Engineer: The target is a DUF432 domain-containing protein from Euryarchaeota: MYGRYSLDFCIEKDDLKICFSRDGDVVRYSRTLGDSTMERIIASDGGQVIINPVEPLNLPEEVTRFLEIRFESIIIEPEATRRIYLTFPIEIGIFISKKAAFRCIDIFSRLPQKYSLYGPTDTGVITRYHWSPVSFTLPAHDPCFEGVVELDIVNTTKGWVEVSRVVLENYGMKIYYDQGLVSMKAQMRVIKSTIAETCCIRSPIREGMRKSIELYYTRTIGLSESALTFTMDAGVH

The starting minibinder is: MSDFDFRFNDQDDDVVIISLFLPDGRRIDLLFFPEDKPRPIAKYFDEESGEYVLRFRFASGTRPDIDIRVERRDALQ

Here is the predicted structure of the unmutated complex.
Amino acid sequence: MYGRYSLDFCIEKDDLKICFSRDGDVVRYSRTLGDSTMERIIASDGGQVIINPVEPLNLPEEVTRFLEIRFESIIIEPEATRRIYLTFPIEIGIFISKKAAFRCIDIFSRLPQKYSLYGPTDTGVITRYHWSPVSFTLPAHDPCFEGVVELDIVNTTKGWVEVSRVVLENYGMKIYYDQGLVSMKAQMRVIKSTIAETCCIRSPIREGMRKSIELYYTRTIGLSESALTFTMDAGVH
Amino acid sequence: MSDFDFRFNDQDDDVVIISLFLPDGRRIDLLFFPEDKPRPIAKYFDEESGEYVLRFRFASGTRPDIDIRVERRDALQ
């Protein structure tokens, strides 16, 4: 499903149908998901279509900046690194490309969007919330609904730590895909018993994966390289 | 009446979105590139083709006028 398409085409997967057709000076787009159909008409006389898994940066930005993944507790030895695999929710981004320029024309999710708050009610951050089982090898997943995050948890302390959640900044997500996998890499550095720093890593988890378009650069002009690091100062469990 | 309405959305600078609200209850979004600076210049129903027509001029001057056409559907379903 993910990749580049020439006009005209239709694809179907389960209850999802995506169609594009050229009609003179316009391109007609429809998306059917279950019983719901959305239609858009793009004022373009051609182009290519790109369907990519993208980070969950939908509107409004205040509620889509952070991803919180909750999982069953794991314990990390002092000064050790543990690699785990979690699932994460994806959005499906539809882009039209013409003469090396492209625009996002649709973003949608196959998973219900859930939200939570990480931290106190007055200073915390709203997160897109996701629960995942823990795996120590690459888990099975449906790439139309979820990706896999390869998470390195680095305990930099002298004590044993218990970890059952990670919070990531979606602006830093680097998503890759191939025929059967949607992935990202992240690191969580536990620096005190209840404090961690998280960042996303610009790397595929296996050779030959293609990098998705980053919504951040296509929709937001505010270009501070956020440090790609978020400080979890309200606990790690 | 068989008239239709449209509304500009100003939520995203990446594309210009104009929503059509049709008498049969459909909502169809029209997407334009911002650099083309689209302006609606005519709105009518074409009796011969059975289509709602919204005509745009591009204030950029780089593209000819276009007609966006949407076929009328019966409201009885």

Analyst: All structures and effects on binding here are computed predictions, presumably reasonable but not measured.

Engineer: What does L30E+I66V do to the binder?

Analyst: Predicted binding is greatly reduced, and the variant finds no reliable pose. In the starting design, binder L30 rests on target I41, and binder I66 on target D25. Glutamate puts a charge beside a hydrophobic side chain, plausibly the larger cost, while valine shortens the other contact. The starting design remains the template.

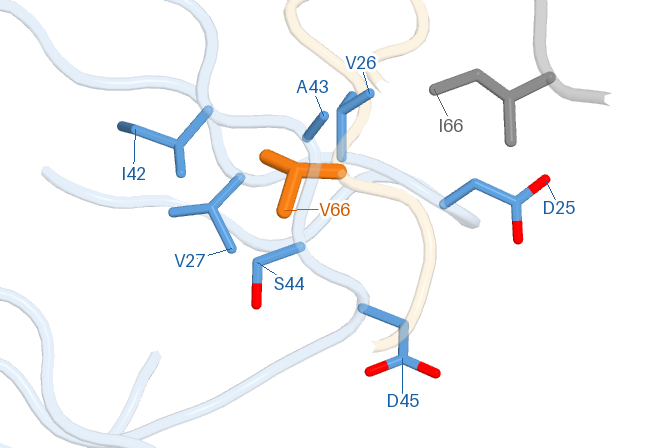
I66V near target D25, V26 and A43, with the old side chain gray, the new one orange and target residues blue. The close-ups each come from a single predicted structure, whose polar contacts are dashed; the description keeps to bonds found in a majority of the models.

Engineer: How about R26K+I68E?

Analyst: The calculation strongly disfavors it and gives no dependable placement. Binder R26 only grazes target E39, and lysine keeps its charge. Binder I68 lies against target I41, so I suspect the cost comes from bringing a carboxylate to that nonpolar surface.

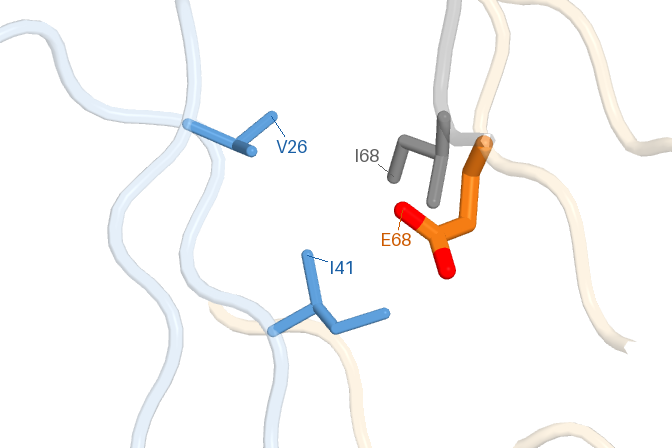
I68E with target V26 and I41.

Engineer: And D14Q+V15L, in a binder loop?

Analyst: Predicted binding is improved. Like the aspartate, Q14 hydrogen-bonds through its backbone to target R103 and bonds to the backbone of target C104, but it also lies against target R103 and T218. Binder V15 touches R103, whereas the longer leucine reaches target I105. Elsewhere, binder D36 gains a salt bridge to target K98, and binder D29 loses its backbone bond to target E39. The added packing may explain the gain, and this pair becomes the template.

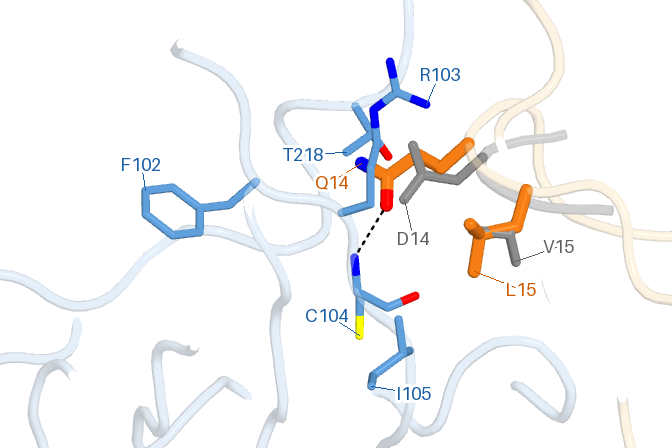
D14Q+V15L with target R103, C104, I105 and T218.

Engineer: What happens with F33I+E35Y?

Analyst: The modelled interface deteriorates sharply, leaving no trustworthy pose. In the template, binder F33 lies against target S44, K98 and R103, and binder E35 forms salt bridges with the latter two. Isoleucine lacks the flat ring and tyrosine lacks the charge, so both ways of holding this basic patch are probably weakened.

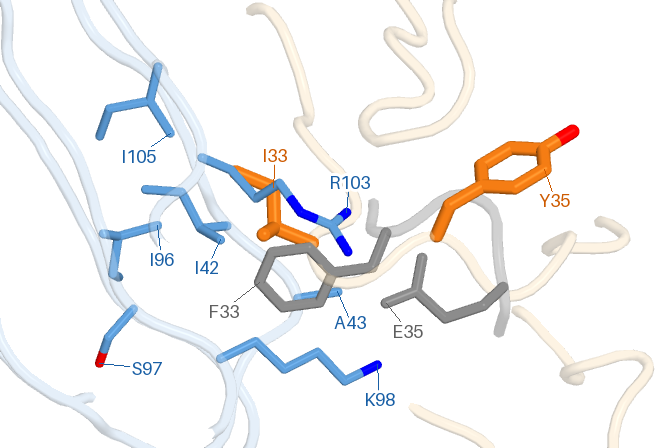
F33I+E35Y with target I96, K98 and R103.

Engineer: What about D13E+I28Y?

Analyst: Predicted binding falls a long way. Binder residue 13 goes from no lasting contact to brushing target R219, and Y28 sits on target I41 as the isoleucine does. Binder L15 and R63 even add contacts with target R103 and S44, respectively. These contacts don't explain the loss.

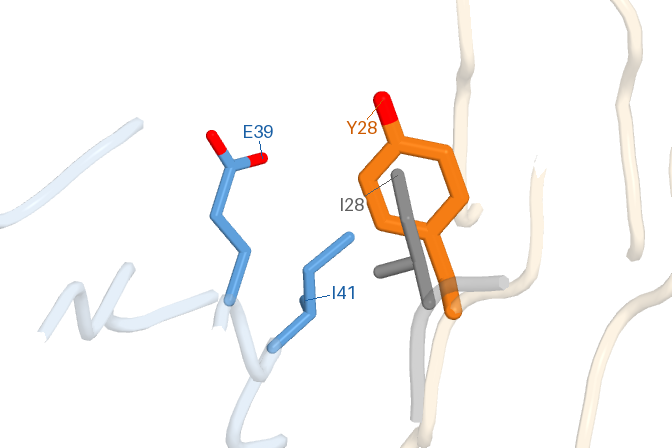
I28Y with target E39 and I41.

Engineer: How does N9V+R39E fare?

Analyst: It is favored by the calculation and becomes the template. Neither binder position touches the target steadily, before or after, so any reason is indirect. Both lie in strands, which valine suits better than asparagine, and a more negative binder might complement the basic residues at the site.

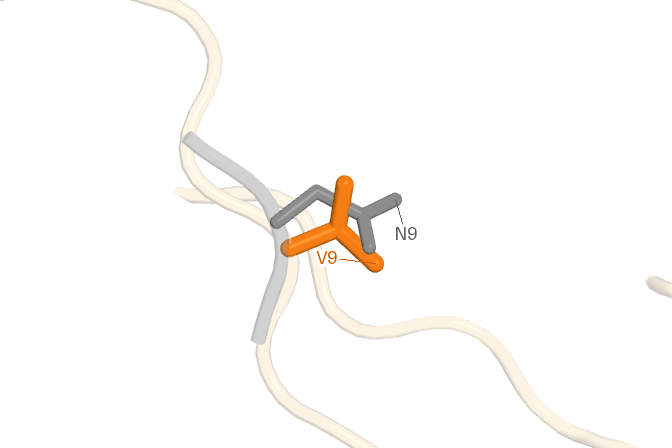
N9V, with no target residue close enough to draw.

Engineer: And R69W+V70A, in the binder's sixth strand?

Analyst: Predicted binding is reduced. Binder residue 69 hydrogen-bonds to target R28 through its backbone, so tryptophan keeps that bond. Alanine gives up the light touch of binder V70 on target I41, while binder R63 gains contact with target S44. Lost packing or a less stable strand could be responsible.

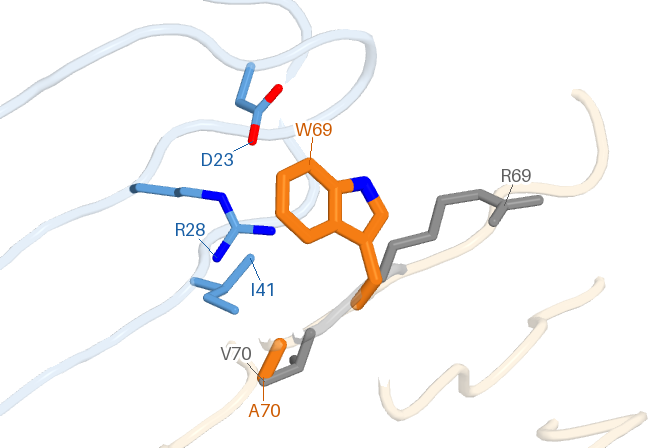
R69W+V70A with target D23, R28 and I41.

Engineer: What comes of L30I+D36L?

Analyst: The modelled interface deteriorates. Isoleucine at binder position 30 only skims target I41, where leucine sits firmly, suggesting that shape matters as well as hydrophobicity. Binder L36 trades the aspartate's salt bridge with target K98 for a faint contact with target A43. Either loss could count.

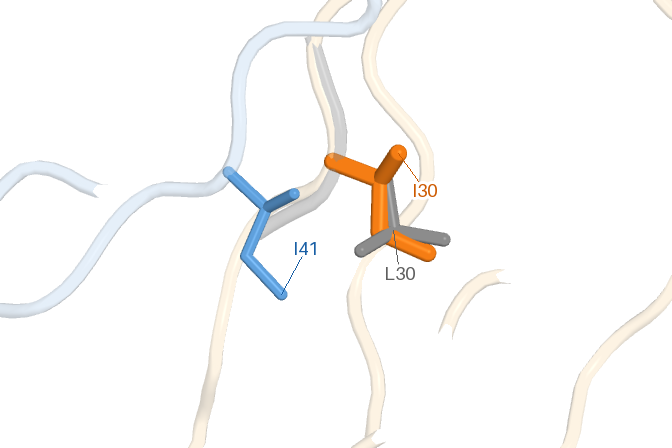
L30I with target I41.

Engineer: What about D29E+F32N?

Analyst: This one is heavily disfavored by the calculation, with no convincing pose. Both sit in the binder's third strand, which pairs with a target strand. Binder D29 makes a salt bridge to target R40 and backbone bonds to target I41, while binder F32 covers target A43. Glutamate keeps the charge but changes the reach, and asparagine removes a hydrophobic ring, which may loosen the pairing.

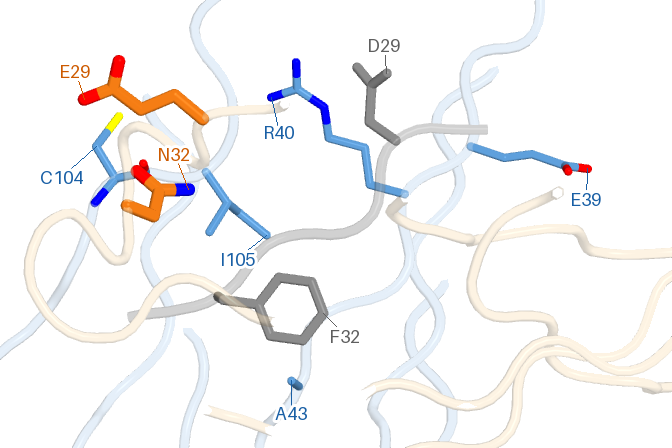
D29E+F32N with target E39, R40 and A43.

Engineer: How does L30R+F33W turn out?

Analyst: Predicted binding drops steeply, and the binder's placement becomes uncertain. Arginine brings a charge to where binder L30 meets target I41. Tryptophan stays aromatic, but may be too large for the place binder F33 occupies against target K98 and R103. The pair can't show which matters more.

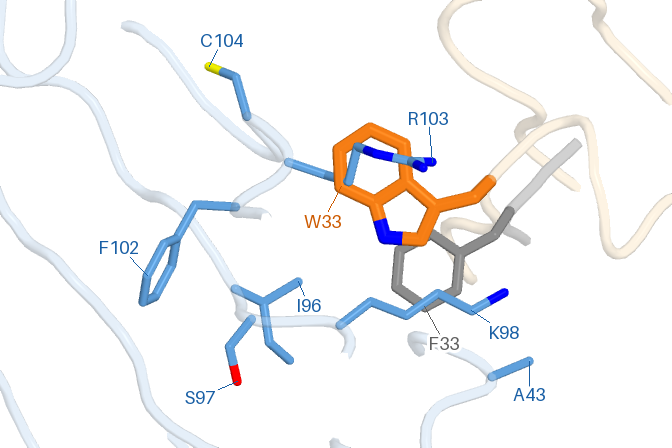
F33W with target I96, K98 and R103.

Engineer: And L15K+I68R?

Analyst: The modelled interface deteriorates badly, and no pose is credible. Binder L15 touches target I105, and binder I68 touches target V26 and I41. Both nonpolar contacts are handed to cations, on a surface already bearing arginines. Position 68 has now fared poorly with either charge, consistent with a need for a hydrophobic side chain.

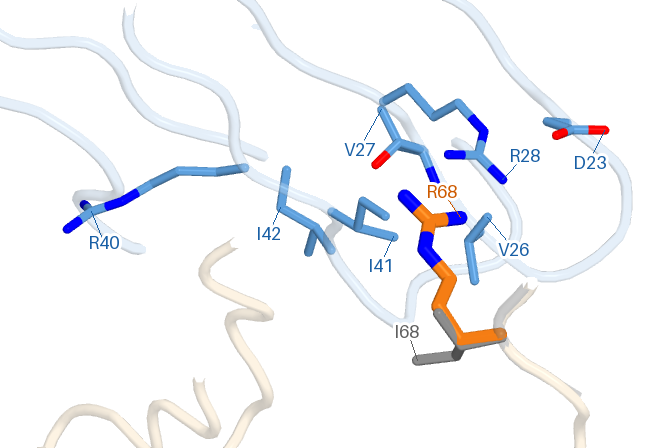
I68R with target V26, R28 and I41.

Engineer: What does D29H+E35I give?

Analyst: The calculation disfavors it. Binder H29 keeps the backbone pairing with target I41 and still lies along target R40, but a hydrogen bond replaces the salt bridge. Binder I35 loses the glutamate's hold on target K98 and R103. Binder L15 adds a contact with R103, apparently too little to offset the lost charge pairs.

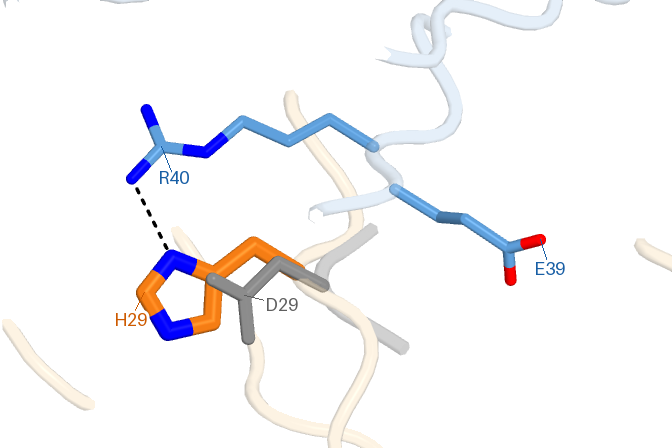
D29H with target E39 and R40.

Engineer: How about F33R+E35D?

Analyst: Predicted binding is reduced. Binder R33 still lies against target R103, but sets like charges together and no longer rests on target K98. Binder D35 keeps the negative charge yet makes no lasting contact, perhaps because it is too short. The salt bridge from binder D36 to K98 disappears too.

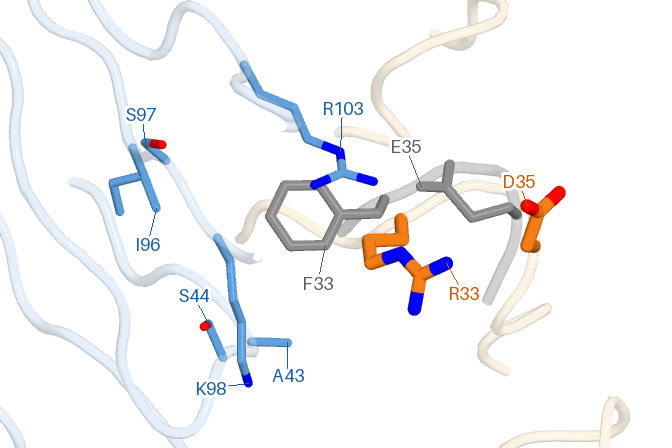
F33R+E35D with target S44, K98 and R103.

Engineer: What happens with D10E+L31V?

Analyst: The modelled interface improves, and this is the new template. Binder position 10 stays clear of the target. Binder V31 gives up the leucine's contact with target I105, but keeps its packing on target R40 and I42 and its backbone bonds to I41 and A43. Binder R63 gains packing on target A43 and a salt bridge to target D45. A compact, β-branched residue may seat the strand better, though neither change appears alone.

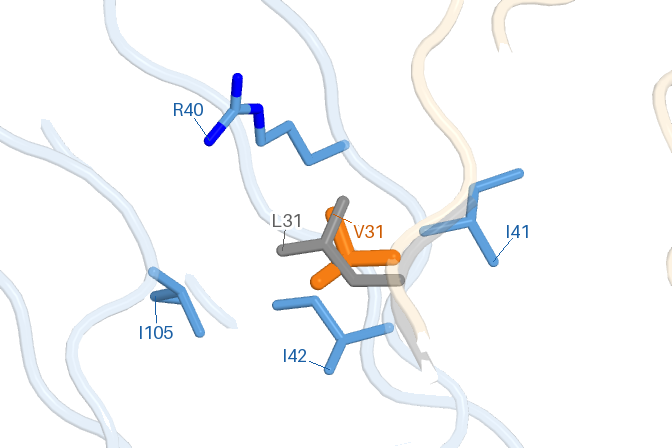
L31V with target R40, I41, I42 and I105.

Engineer: And E35A+E39R, both on the binder?

Analyst: Predicted binding is much reduced. Alanine removes the salt bridges to target K98 and R103. Binder F33 also slips off target S44 and K98, and binder L15 off target I105. Binder position 39 regains its original arginine and still makes no steady contact. That reversal may contribute, but the contacts suggest E35 helps keep its neighbours seated.

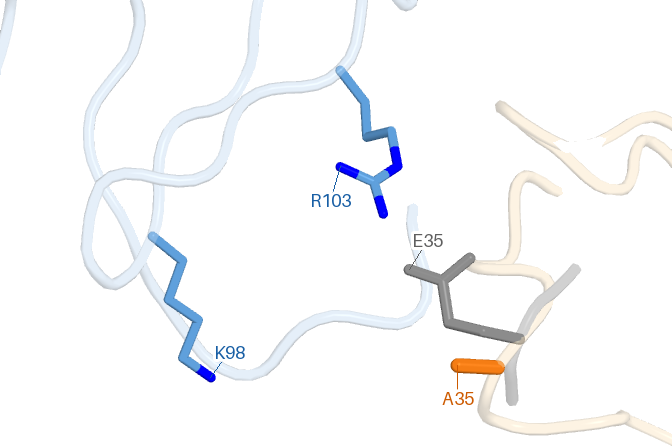
E35A with target K98 and R103.

Engineer: What about L30M+V31W?

Analyst: It is strongly disfavored by the calculation. Binder W31 retains the valine's contacts and reaches target I105 as well, but binder M30 only grazes target I41, where leucine packs well. Binder Q14, L15 and I28 lose their packing on target R103, I105 and E39, respectively. The bulky ring may win its contact by displacing the surrounding residues.

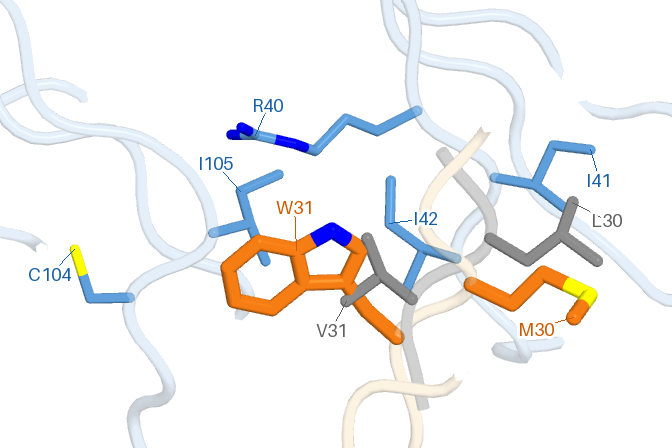
L30M+V31W with target R40, I41, I42 and I105.

Engineer: How does E35L+R63F fare?

Analyst: There is a large fall in predicted binding, and neither new residue holds a steady contact. Binder R63 hydrogen-bonds to the backbones of target D25 and A43 and pairs with target D45, which a phenyl ring cannot do. Leucine forfeits the salt bridges to target K98 and R103, and binder F33 and L15 lose the same packing as with E35A+E39R.

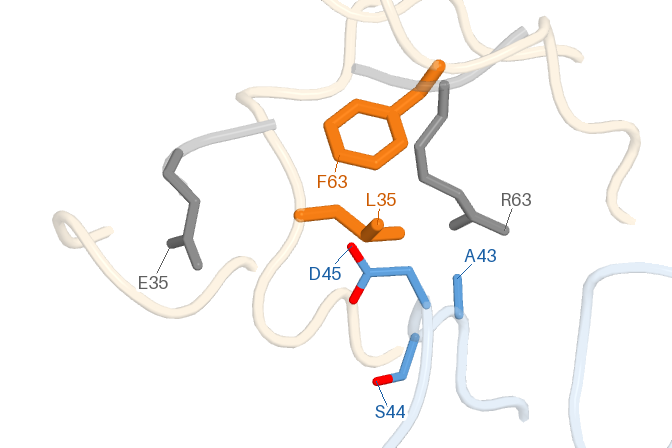
R63F+E35L with target A43, S44 and D45.

Engineer: And L30F+E35F?

Analyst: The modelled interface deteriorates severely, with no reliable pose. Phenylalanine may be too bulky where binder L30 meets target I41, and at binder position 35 it cannot pair its way into the charges of target K98 and R103. The template stays as it is.

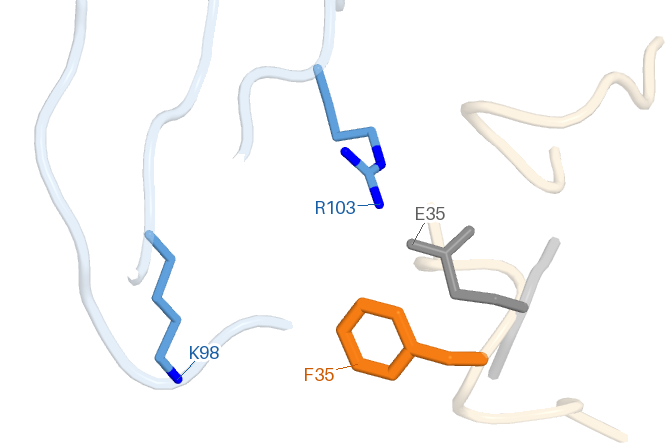
E35F with target K98 and R103.

Engineer: Which design comes out best overall?

Analyst: The one carrying N9V+D10E+D14Q+V15L+L31V+R39E. Its predicted binding is greatly improved over the start, and its interface is modelled with confidence: MSDFDFRFVEQDDQLVIISLFLPDGRRIDLVFFPEDKPEPIAKYFDEESGEYVLRFRFASGTRPDIDIRVERRDALQ

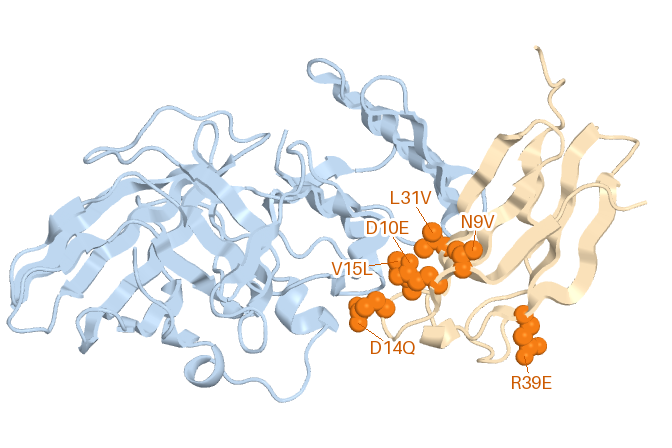
The final complex, with the target pale blue, the binder pale orange and side chains that differ from the start as orange spheres.

Engineer: So what does this target want from a binder?

Analyst: The predictions favor a binder strand, residues 28 to 32, pairing its backbone with target E39, I41 and A43. Binder I28, L30 and I68 cover target I41, and medium-sized aliphatic side chains seem to suit that spot, with leucine preferred at 30. Compact V31 lies on target R40 and I42, and F32 on target A43.

Around that core, the calculation favors matched charges: binder D29 for target R40, binder E35 and D36 for target K98, E35 also for target R103, and binder R63 for target D45. Binder F33 lays its ring against K98 and R103, while Q14 and L15 engage target R103 and I105.

It disfavors charges on the hydrophobic contacts, large rings at binder positions 28, 30 and 31, a cation at 33, and shortening or neutralizing E35. Since every variant carries two changes, each preference for a single position remains an inference.